A binder to this site faces a mixed chemical problem: it must cover nonpolar side chains on a set of β-strands while accommodating the charged residues and backbone groups around them. The target is a PDZ domain-containing protein from Streptomyces, and the binder is a nanobody.

Target sequence: MSGGPQSMGAKSAQGDSSANAVLAPGKATLGVEAVDAASNGALVVGVHAPGPGYTAGLVRGDILLAFGRTRLDSAADLARAVAGARPGTAVPLTVRHANGNQQQLMATPGIVT

Starting nanobody: QVQLVETGGGLVQPGGSLRLSCAASGFDFSESIMGWARQVPGKGLEWVSYIFDDGATYYQDSVKGRFTISRDNAKSTVYLQMNSLKPEDTAVYYCATINLSGAATAAPSSWGQGTQVTVSS

This is the structural model for those sequences.
């Protein structure tokens, strides 16, 4: 019985590489899983180790507020922003930690394998 | 089979309190991220609170200081203590478990049937 509401802020987050990558499978990824924060932003609920998010210093409970110059209001926003990223190019992340502190971290998106 | 059963809803006056419970079965509760969401009449569904497997908690701004999420792993139960209730808290409250599938955007994997909370004079 499907008694509950449908999806709550969890969306497909994958982006595509350029057409030049047609021979190389994969999409840009941060190696994290996120849901909509209860506020604005994307709440990190999982961090794959090793991976770009892990290397950048992301931990569960971080709220991602911006990816480069792109403001994030949702996990779907994060997915779209990462989809537009070039794997291998470092991108600043604006992060609010669980204690309320905000900082920028540098992440280098990888290719989903 | 995953089951989530919410209880504890009801009618309460503004300023009152309710404690919601969500009894869970059919999965490894102690390793799960649990959440409460609510369906406000005439509006979409919104997250209220999350609790991680290690006990860390997150709240919607409008409920911070009034609501407290907690879990009892021995009883496979998550709770939402709701104090200082306001008419705008009126909603059907749903318990959910969040499955980490490796996708960039995690999705709730299961929902309960909901429990009605009504805050009215």
């Amino acid at each position: 019985m499907s008694g509950g509401p449908q999806s709550m802020g969890a969306k497909s987050a994958q982006g595509d590489s350029s057409a030049n990558a047609v021979l190389a499978p994969g999409k840009a990824t941060l190696g994290v899983e996120a849901v909509d924060a209860a506020s604005n932003g994307a709440l990190v609920v999982g961090v794959h180790a090793p991976g770009p998010g892990y290397t950048a210093g992301l931990v569960r409970g971080d709220i991602l507020l911006a990816f480069g110059r792109t403001r994030l209001d949702s996990a779907a926003d994060l997915a779209r922003a990462v989809a537009g990223a070039r794997p291998g190019t470092a991108v600043p992340l604006t992060v609010r930690h669980a204690n309320g502190n905000q900082q920028q971290l540098m992440a280098t998106p990888g290719i989903v394998t | 089979q995953v089951q989530l059963v919410e209880t504890g809803g009801g009618l309460v006056q503004p300023g009152g309190s309710l404690r919601l419970s969500c009894a869970a079965s059919g999965f490894d509760f102690s390793e799960s991220i649990m959440g409460w969401a609510r369906q406000v009449p005439g509006k979409g569904l919104e997250w209220v609170s999350y609790i991680f497997d290690d006990g860390a908690t997150y709240y919607q701004d409008s409920v911070k200081g009034r609501f407290t999420i907690s879990r009892d792993n021995a009883k496979s139960t998550v709770y939402l203590q709701m104090n200082s209730l306001k008419p705008e808290d009126t909603a059907v409250y749903y318990c959910a478990t969040i499955n980490l599938s490796g996708a960039a955007t995690a999705a709730p994997s299961s929902w309960g049937q909901g429990t009605q909370v009504t805050v009215s004079s």

All structures and shifts in binding described here come from computation, and none has been checked by experiment. Residues are numbered sequentially along each chain, not by an antibody scheme. Mutations are always in the binder, and each candidate is built on and compared with the incumbent, the best design so far.

What does L100V do in CDR3, where the leucine packs against target E33 and V45?

Result: It ranks far lower, and no reliable binding pose emerges. Valine is also hydrophobic, but it is shorter and branches near the backbone, so it may fail to reach the same surface.

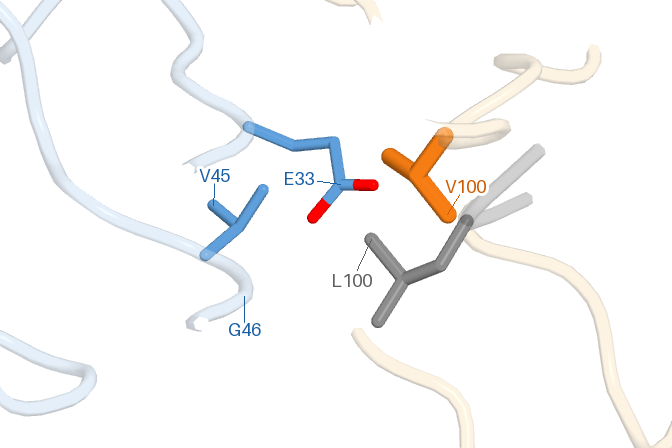
L100V near target E33, V45 and G46, with the old side chain gray, the new one orange and target residues blue. These views use one predicted model apiece and draw its polar contacts as dashes; the text counts only contacts that most of the models share.

In CDR2, F52 rests on target L43, V45, R60 and G61. How does F52K fare?

Result: The calculation strongly disfavors it and cannot place the binder with confidence. Lysine probably covers this patch poorly, and it brings a positive charge near target R60.

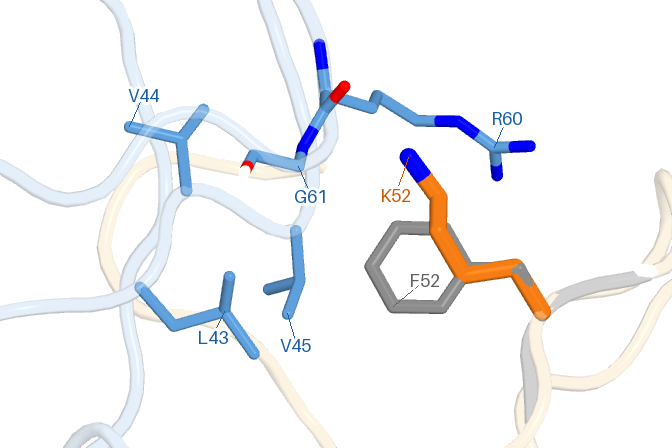
F52K, overlaid on the earlier pose, with target L43, V45, R60 and G61.

What about F52Q, which puts a neutral amide in place of the ring on that patch?

Result: Computed binding drops sharply, again without a dependable pose. Charge alone therefore seems unable to explain the lysine result; loss of the nonpolar ring is the common factor.

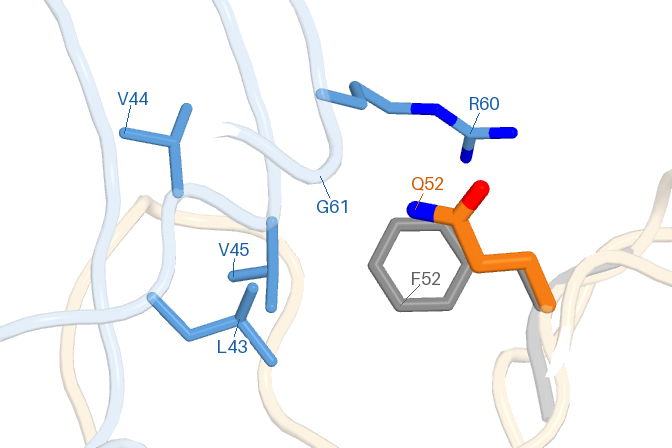
F52Q on the earlier pose, beside target L43, V45, R60 and G61.

Binder D53 forms a salt bridge with target R60, the backbone of S101 hydrogen-bonds to target E33, and A107 grazes target A10. What follows from D53Q+S101R+A107V?

Result: This candidate ranks far lower and has no well-defined pose. Glutamine cannot keep the salt bridge, but the three effects cannot be separated.

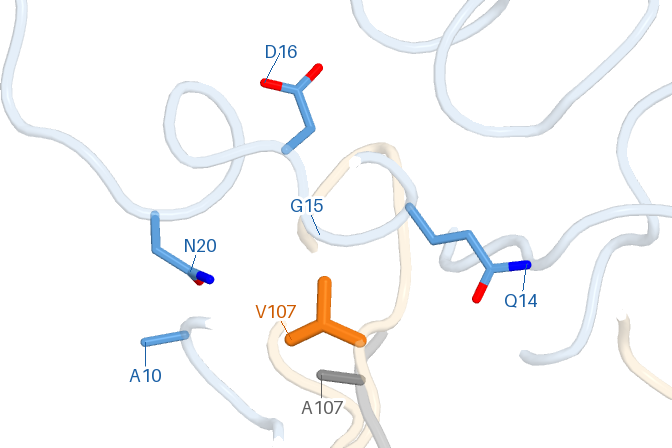
A107V with target A10, Q14, G15, D16 and N20.

How does F52L+Y59G+L100Y compare? It alters both residues just tested against target V45, along with a CDR2 tyrosine that brushes target A38.

Result: Predicted affinity decreases greatly, and the placement is uncertain. Reshaped packing or the added flexibility of glycine could be responsible.

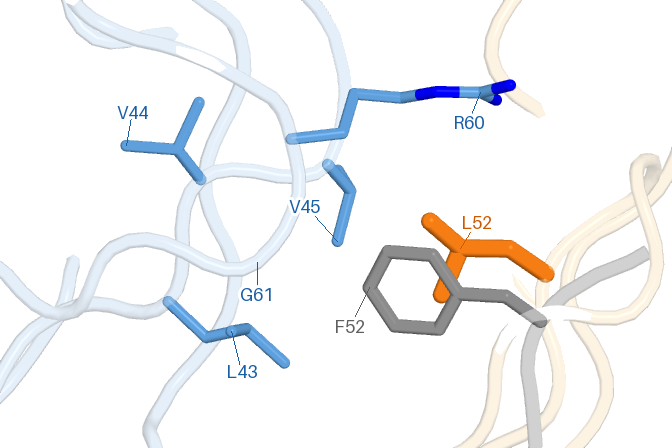
F52L among target L43, V44, V45, R60 and G61.

What happens with D53L alone, at the CDR2 salt bridge to target R60?

Result: It is strongly disfavored by the calculation, with no credible pose. Leucine offers the arginine neither charge nor hydrogen bonds, which suggests that the ion pair helps anchor the loop.

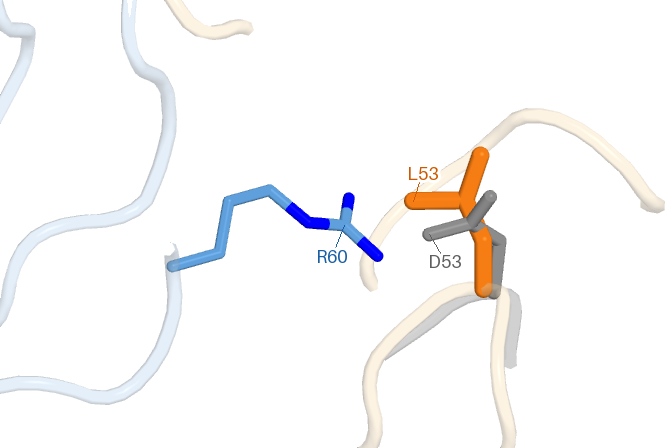
D53L, superimposed on the earlier pose, next to target R60.

Consider F52I+D54G+G102E. Besides the ring on target L43 and V45, it changes D54, which barely reaches target R60, and G102, whose backbone bonds to target E33. Where does it rank?

Result: Far below the incumbent, with no trustworthy pose. Losing the ring and putting an acid near target E33 are both plausible costs, though neither is isolated.

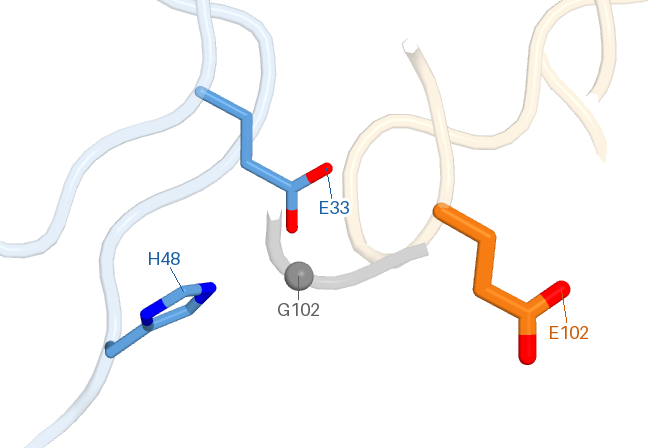
G102E, placed on the earlier pose, with target E33 and H48.

I33 in CDR1 packs on target V45, Y58 in CDR2 lies against target L43 and G61, and S101 bonds through its backbone to target E33. What is the effect of I33R+Y58L+S101R?

Result: Computed binding goes down steeply, and the pose is unresolved. Arginine may suit the nonpolar V45 contact poorly, but any of the three could contribute.

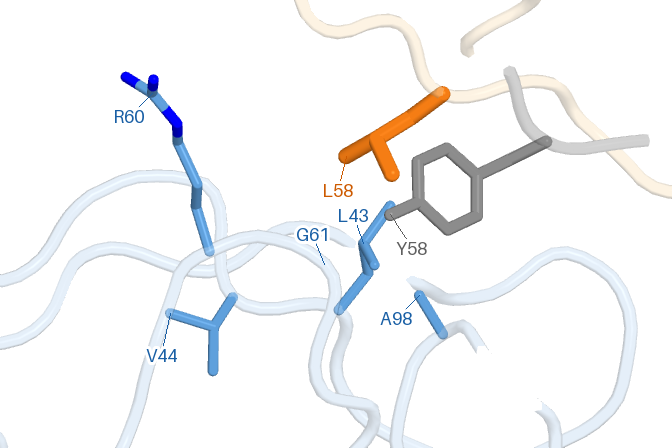
Y58L with target L43, V44, R60, G61 and A98.

How does D54L fare, replacing the CDR2 aspartate that only skims target R60?

Result: It ranks far higher and becomes the incumbent. L54 makes no stable contact with the target, yet binder W47 gains packing on target A38, and binder Y50 on A37 and A38. Direct contacts do not explain the gain; the mutation may change how CDR2 settles.

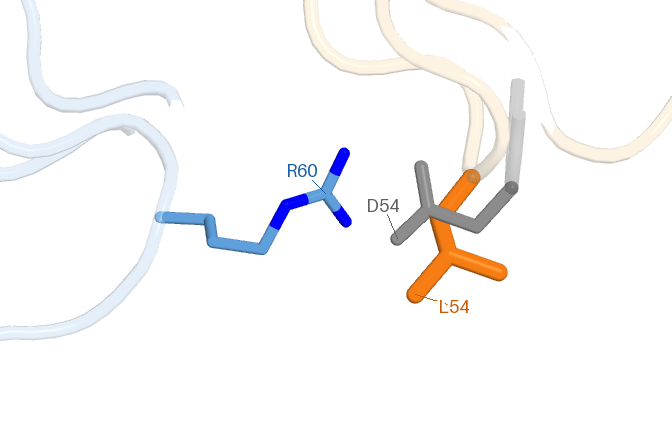
D54L beside target R60.

With L54 in place, what does F52Y do to the ring that covers target L43, V45, R60 and G61?

Result: Predicted affinity decreases sharply, and no convincing pose is found. Tyrosine adds only a hydroxyl, so the site may lack room or a polar partner for it. Being aromatic is apparently not enough.

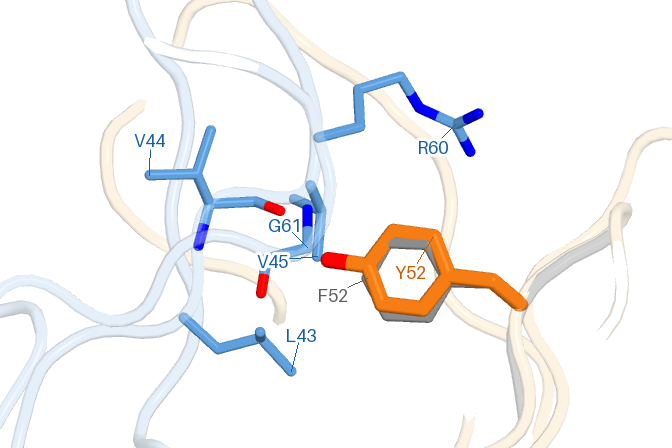
F52Y, laid over the earlier pose, with target L43, V45, R60 and G61.

In the incumbent, Y58 packs on target L43, G61 and I63 and hydrogen-bonds to the G61 backbone. What comes of Y58D?

Result: The calculation favors it, and it is carried forward. D58 packs on target A38 and hydrogen-bonds to the backbone of A38 and S39 and to the S39 side chain. Binder Y59 adds a backbone bond with target S39, and binder S101 gains another bond to target E33. A short carboxylate seems well matched to the donors of this target loop, enough to outweigh the lost ring.

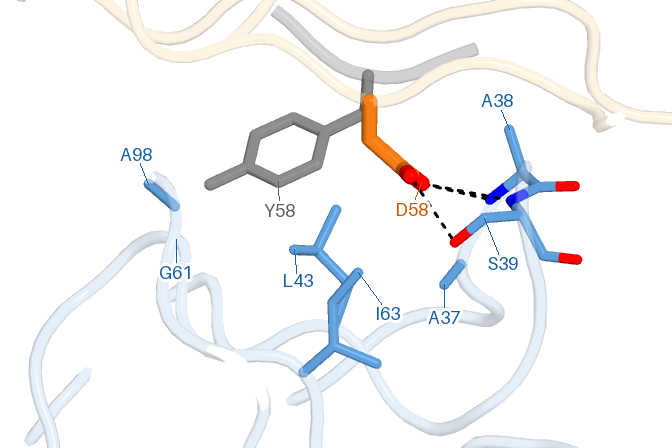
Y58D with target A38, S39, L43, G61 and I63.

How does A103Y+T105S+A106V perform in CDR3? A103 lightly touches target V32 and E33, and T105 skims E33, A34, A75 and A79. A106 packs on target E33 and pairs backbones with A34.

Result: It ranks lower. None of the new residues holds a steady contact, binder L100 loses target E33 and G46, and binder S101 loses its backbone bond to E33. The loop appears to loosen, though no single mutation can be blamed.

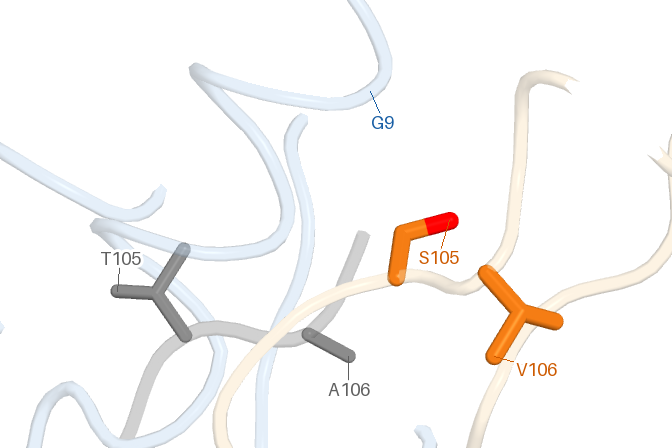
T105S and A106V near target G9, with the old binder overlaid on the new pose.

What does G102K alone do, where the glycine backbone bonds to target E33?

Result: Computed binding goes down and the pose shifts. K102 finds no lasting partner, even in the acidic E33. Binder I98 gains target V35, but binder Q60 loses A38, L100 loses G46, and S101 loses its backbone bond to E33. The loop may need a backbone shape that glycine adopts most easily.

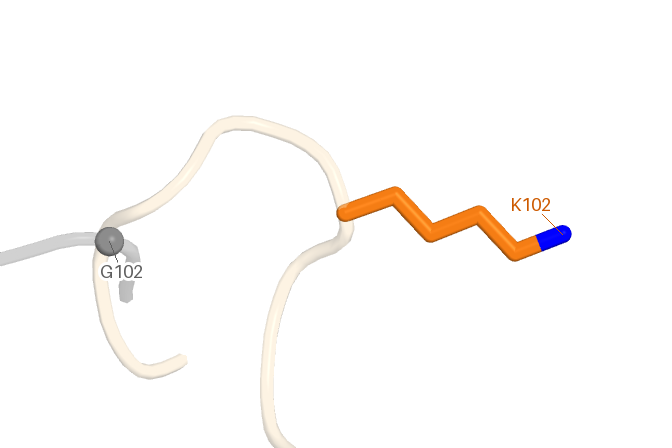
G102K, with the old binder on the new pose and no target residue close enough to draw.

F52 covers the patch around target L43, L100 packs on target E33, V45 and G46, and A106 contacts target E33 and A34. How does F52I+L100R+A106M compare?

Result: It is heavily disfavored by the calculation, and the binder moves. I52 retains only target G61, R100 hardly touches E33, and M106 just grazes V35. Binder S101 and A104 lose their bonds to target E33 and A34. Both loops seem to lose their hold, with each mutation's share unknown.

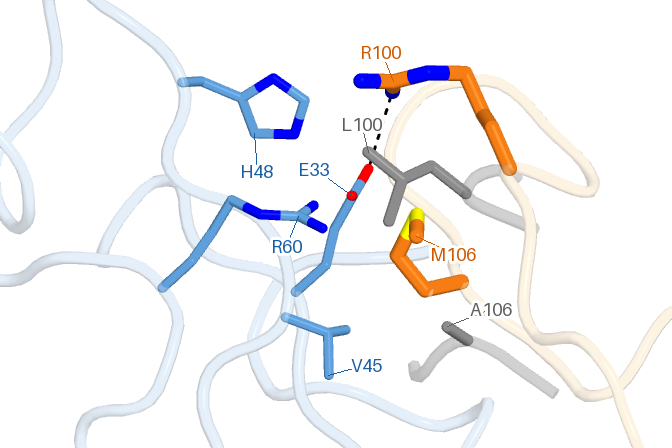
L100R and A106M with target E33, V45, H48 and R60, the old binder overlaid on the new pose.

What is the effect of A107P, at a CDR3 alanine in faint contact with target V35?

Result: Predicted affinity decreases, and the pose changes. Proline still grazes V35 and binder W111 picks up target Q6, but binder G102, A104 and A106 lose their backbone bonds to target E33 and A34. Proline's constrained backbone probably pulls the preceding stretch out of alignment.

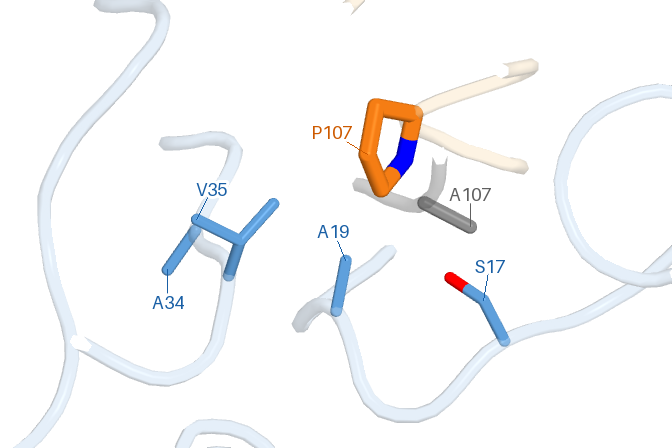
A107P with target S17, A19, A34 and V35, the old binder laid on the new pose.

How does F52Q fare now that L54 and D58 are present, with the ring still on target L43, V45, R60 and G61?

Result: Again it ranks far lower. Q52 bonds to the backbone of target V44 and packs on R60, but gives up L43, V45 and G61. Binder I98 gains target V35, while L100 loses G46 and S101 loses a bond to E33. A new hydrogen bond apparently cannot replace the nonpolar cover.

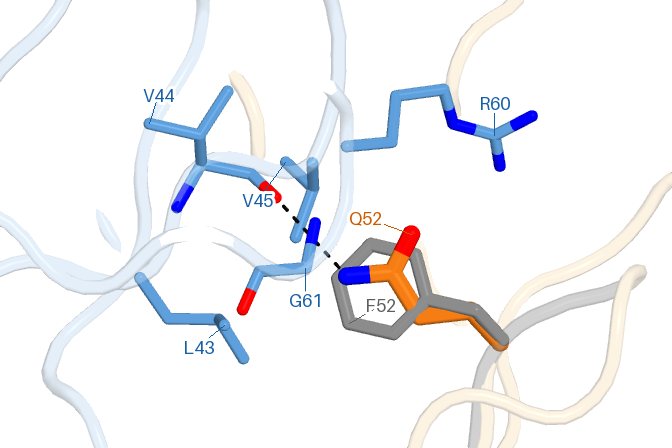
F52Q with target L43, V44, V45, R60 and G61, the old binder superimposed on the new pose.

S101 now bonds to target E33 through both backbone and side chain. What does S101R do by itself?

Result: Computed binding goes down. Arginine forms no salt bridge or other persistent contact. Binder A104 and A106 lose their pairing with target A34, and L100 loses G46. The long side chain likely disturbs the loop's fit along the strand.

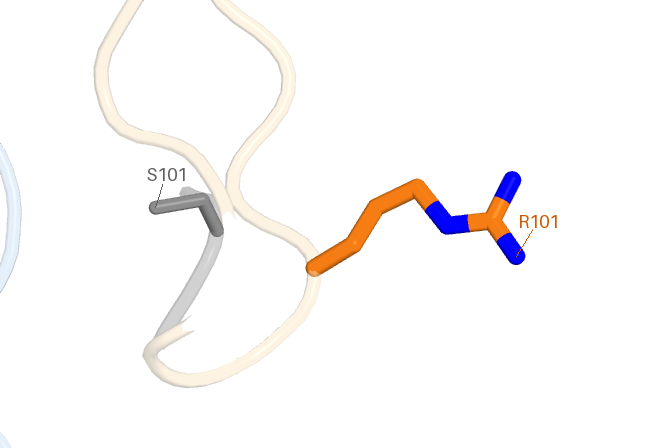
S101R, with the old binder on the new pose and no target residue within drawing range.

In CDR2, Y50 packs on target V35, A37, A38 and L43 and bonds to the D36 backbone. S101 bonds to target E33, and A106 contacts E33 and A34. Where does Y50F+S101T+A106V rank?

Result: It ranks higher and becomes the incumbent. F50 keeps target V35, A38 and L43 but drops A37 and the D36 bond. T101 keeps the backbone bond to E33, V106 preserves alanine's contacts, and binder I98 gains target V35. Better nonpolar packing may be the reason, but the credit belongs to the set. Since A106V also appears in a lower-ranked candidate, its own effect is unknown.

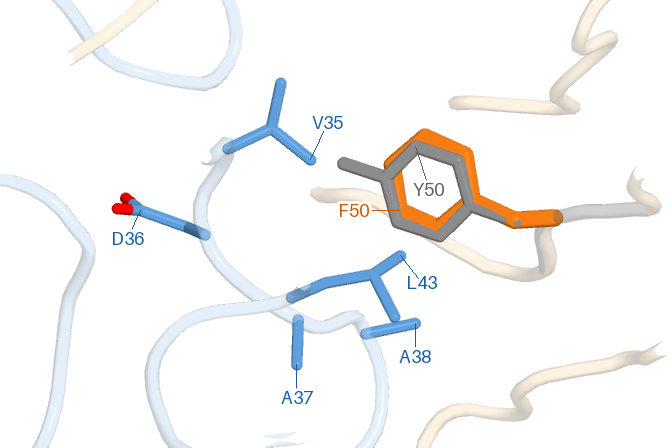
Y50F with target V35, D36, A37, A38 and L43, the old binder overlaid on the new pose.

The best design overall carries Y50F+D54L+Y58D+S101T+A106V. It ranks far above the start, and its interface is predicted with confidence.

Final nanobody: QVQLVETGGGLVQPGGSLRLSCAASGFDFSESIMGWARQVPGKGLEWVSFIFDLGATDYQDSVKGRFTISRDNAKSTVYLQMNSLKPEDTAVYYCATINLTGAATVAPSSWGQGTQVTVSS

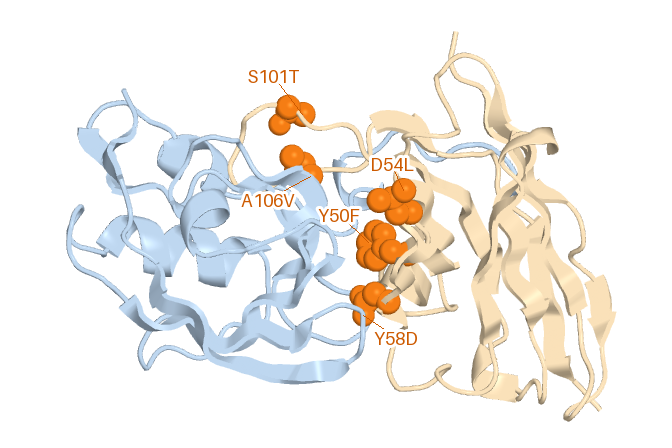
The final complex, with the target pale blue, the binder pale orange and side chains that differ from the start as orange spheres.

For this target, the predictions favor a nonpolar core: phenylalanine at binder position 52 and leucine at 100, flanked by I33, F50 and I98, together covering target V35, L43 and V45. At its edges they favor aspartate at 53 for target R60 and aspartate at 58 for the A38–S39 loop. Position 54 does better with leucine than aspartate, for reasons the contacts leave open.

In CDR3, the predictions favor keeping backbone bonds to target E33 and A34, with a small residue at 101, glycine at 102, and alanine or valine at 106. They argue against replacing F52, even with tyrosine, shortening L100, removing the charge at 53, or putting proline at 107. Long basic side chains at 101 or 102 are also disfavored, however inviting target E33 looks.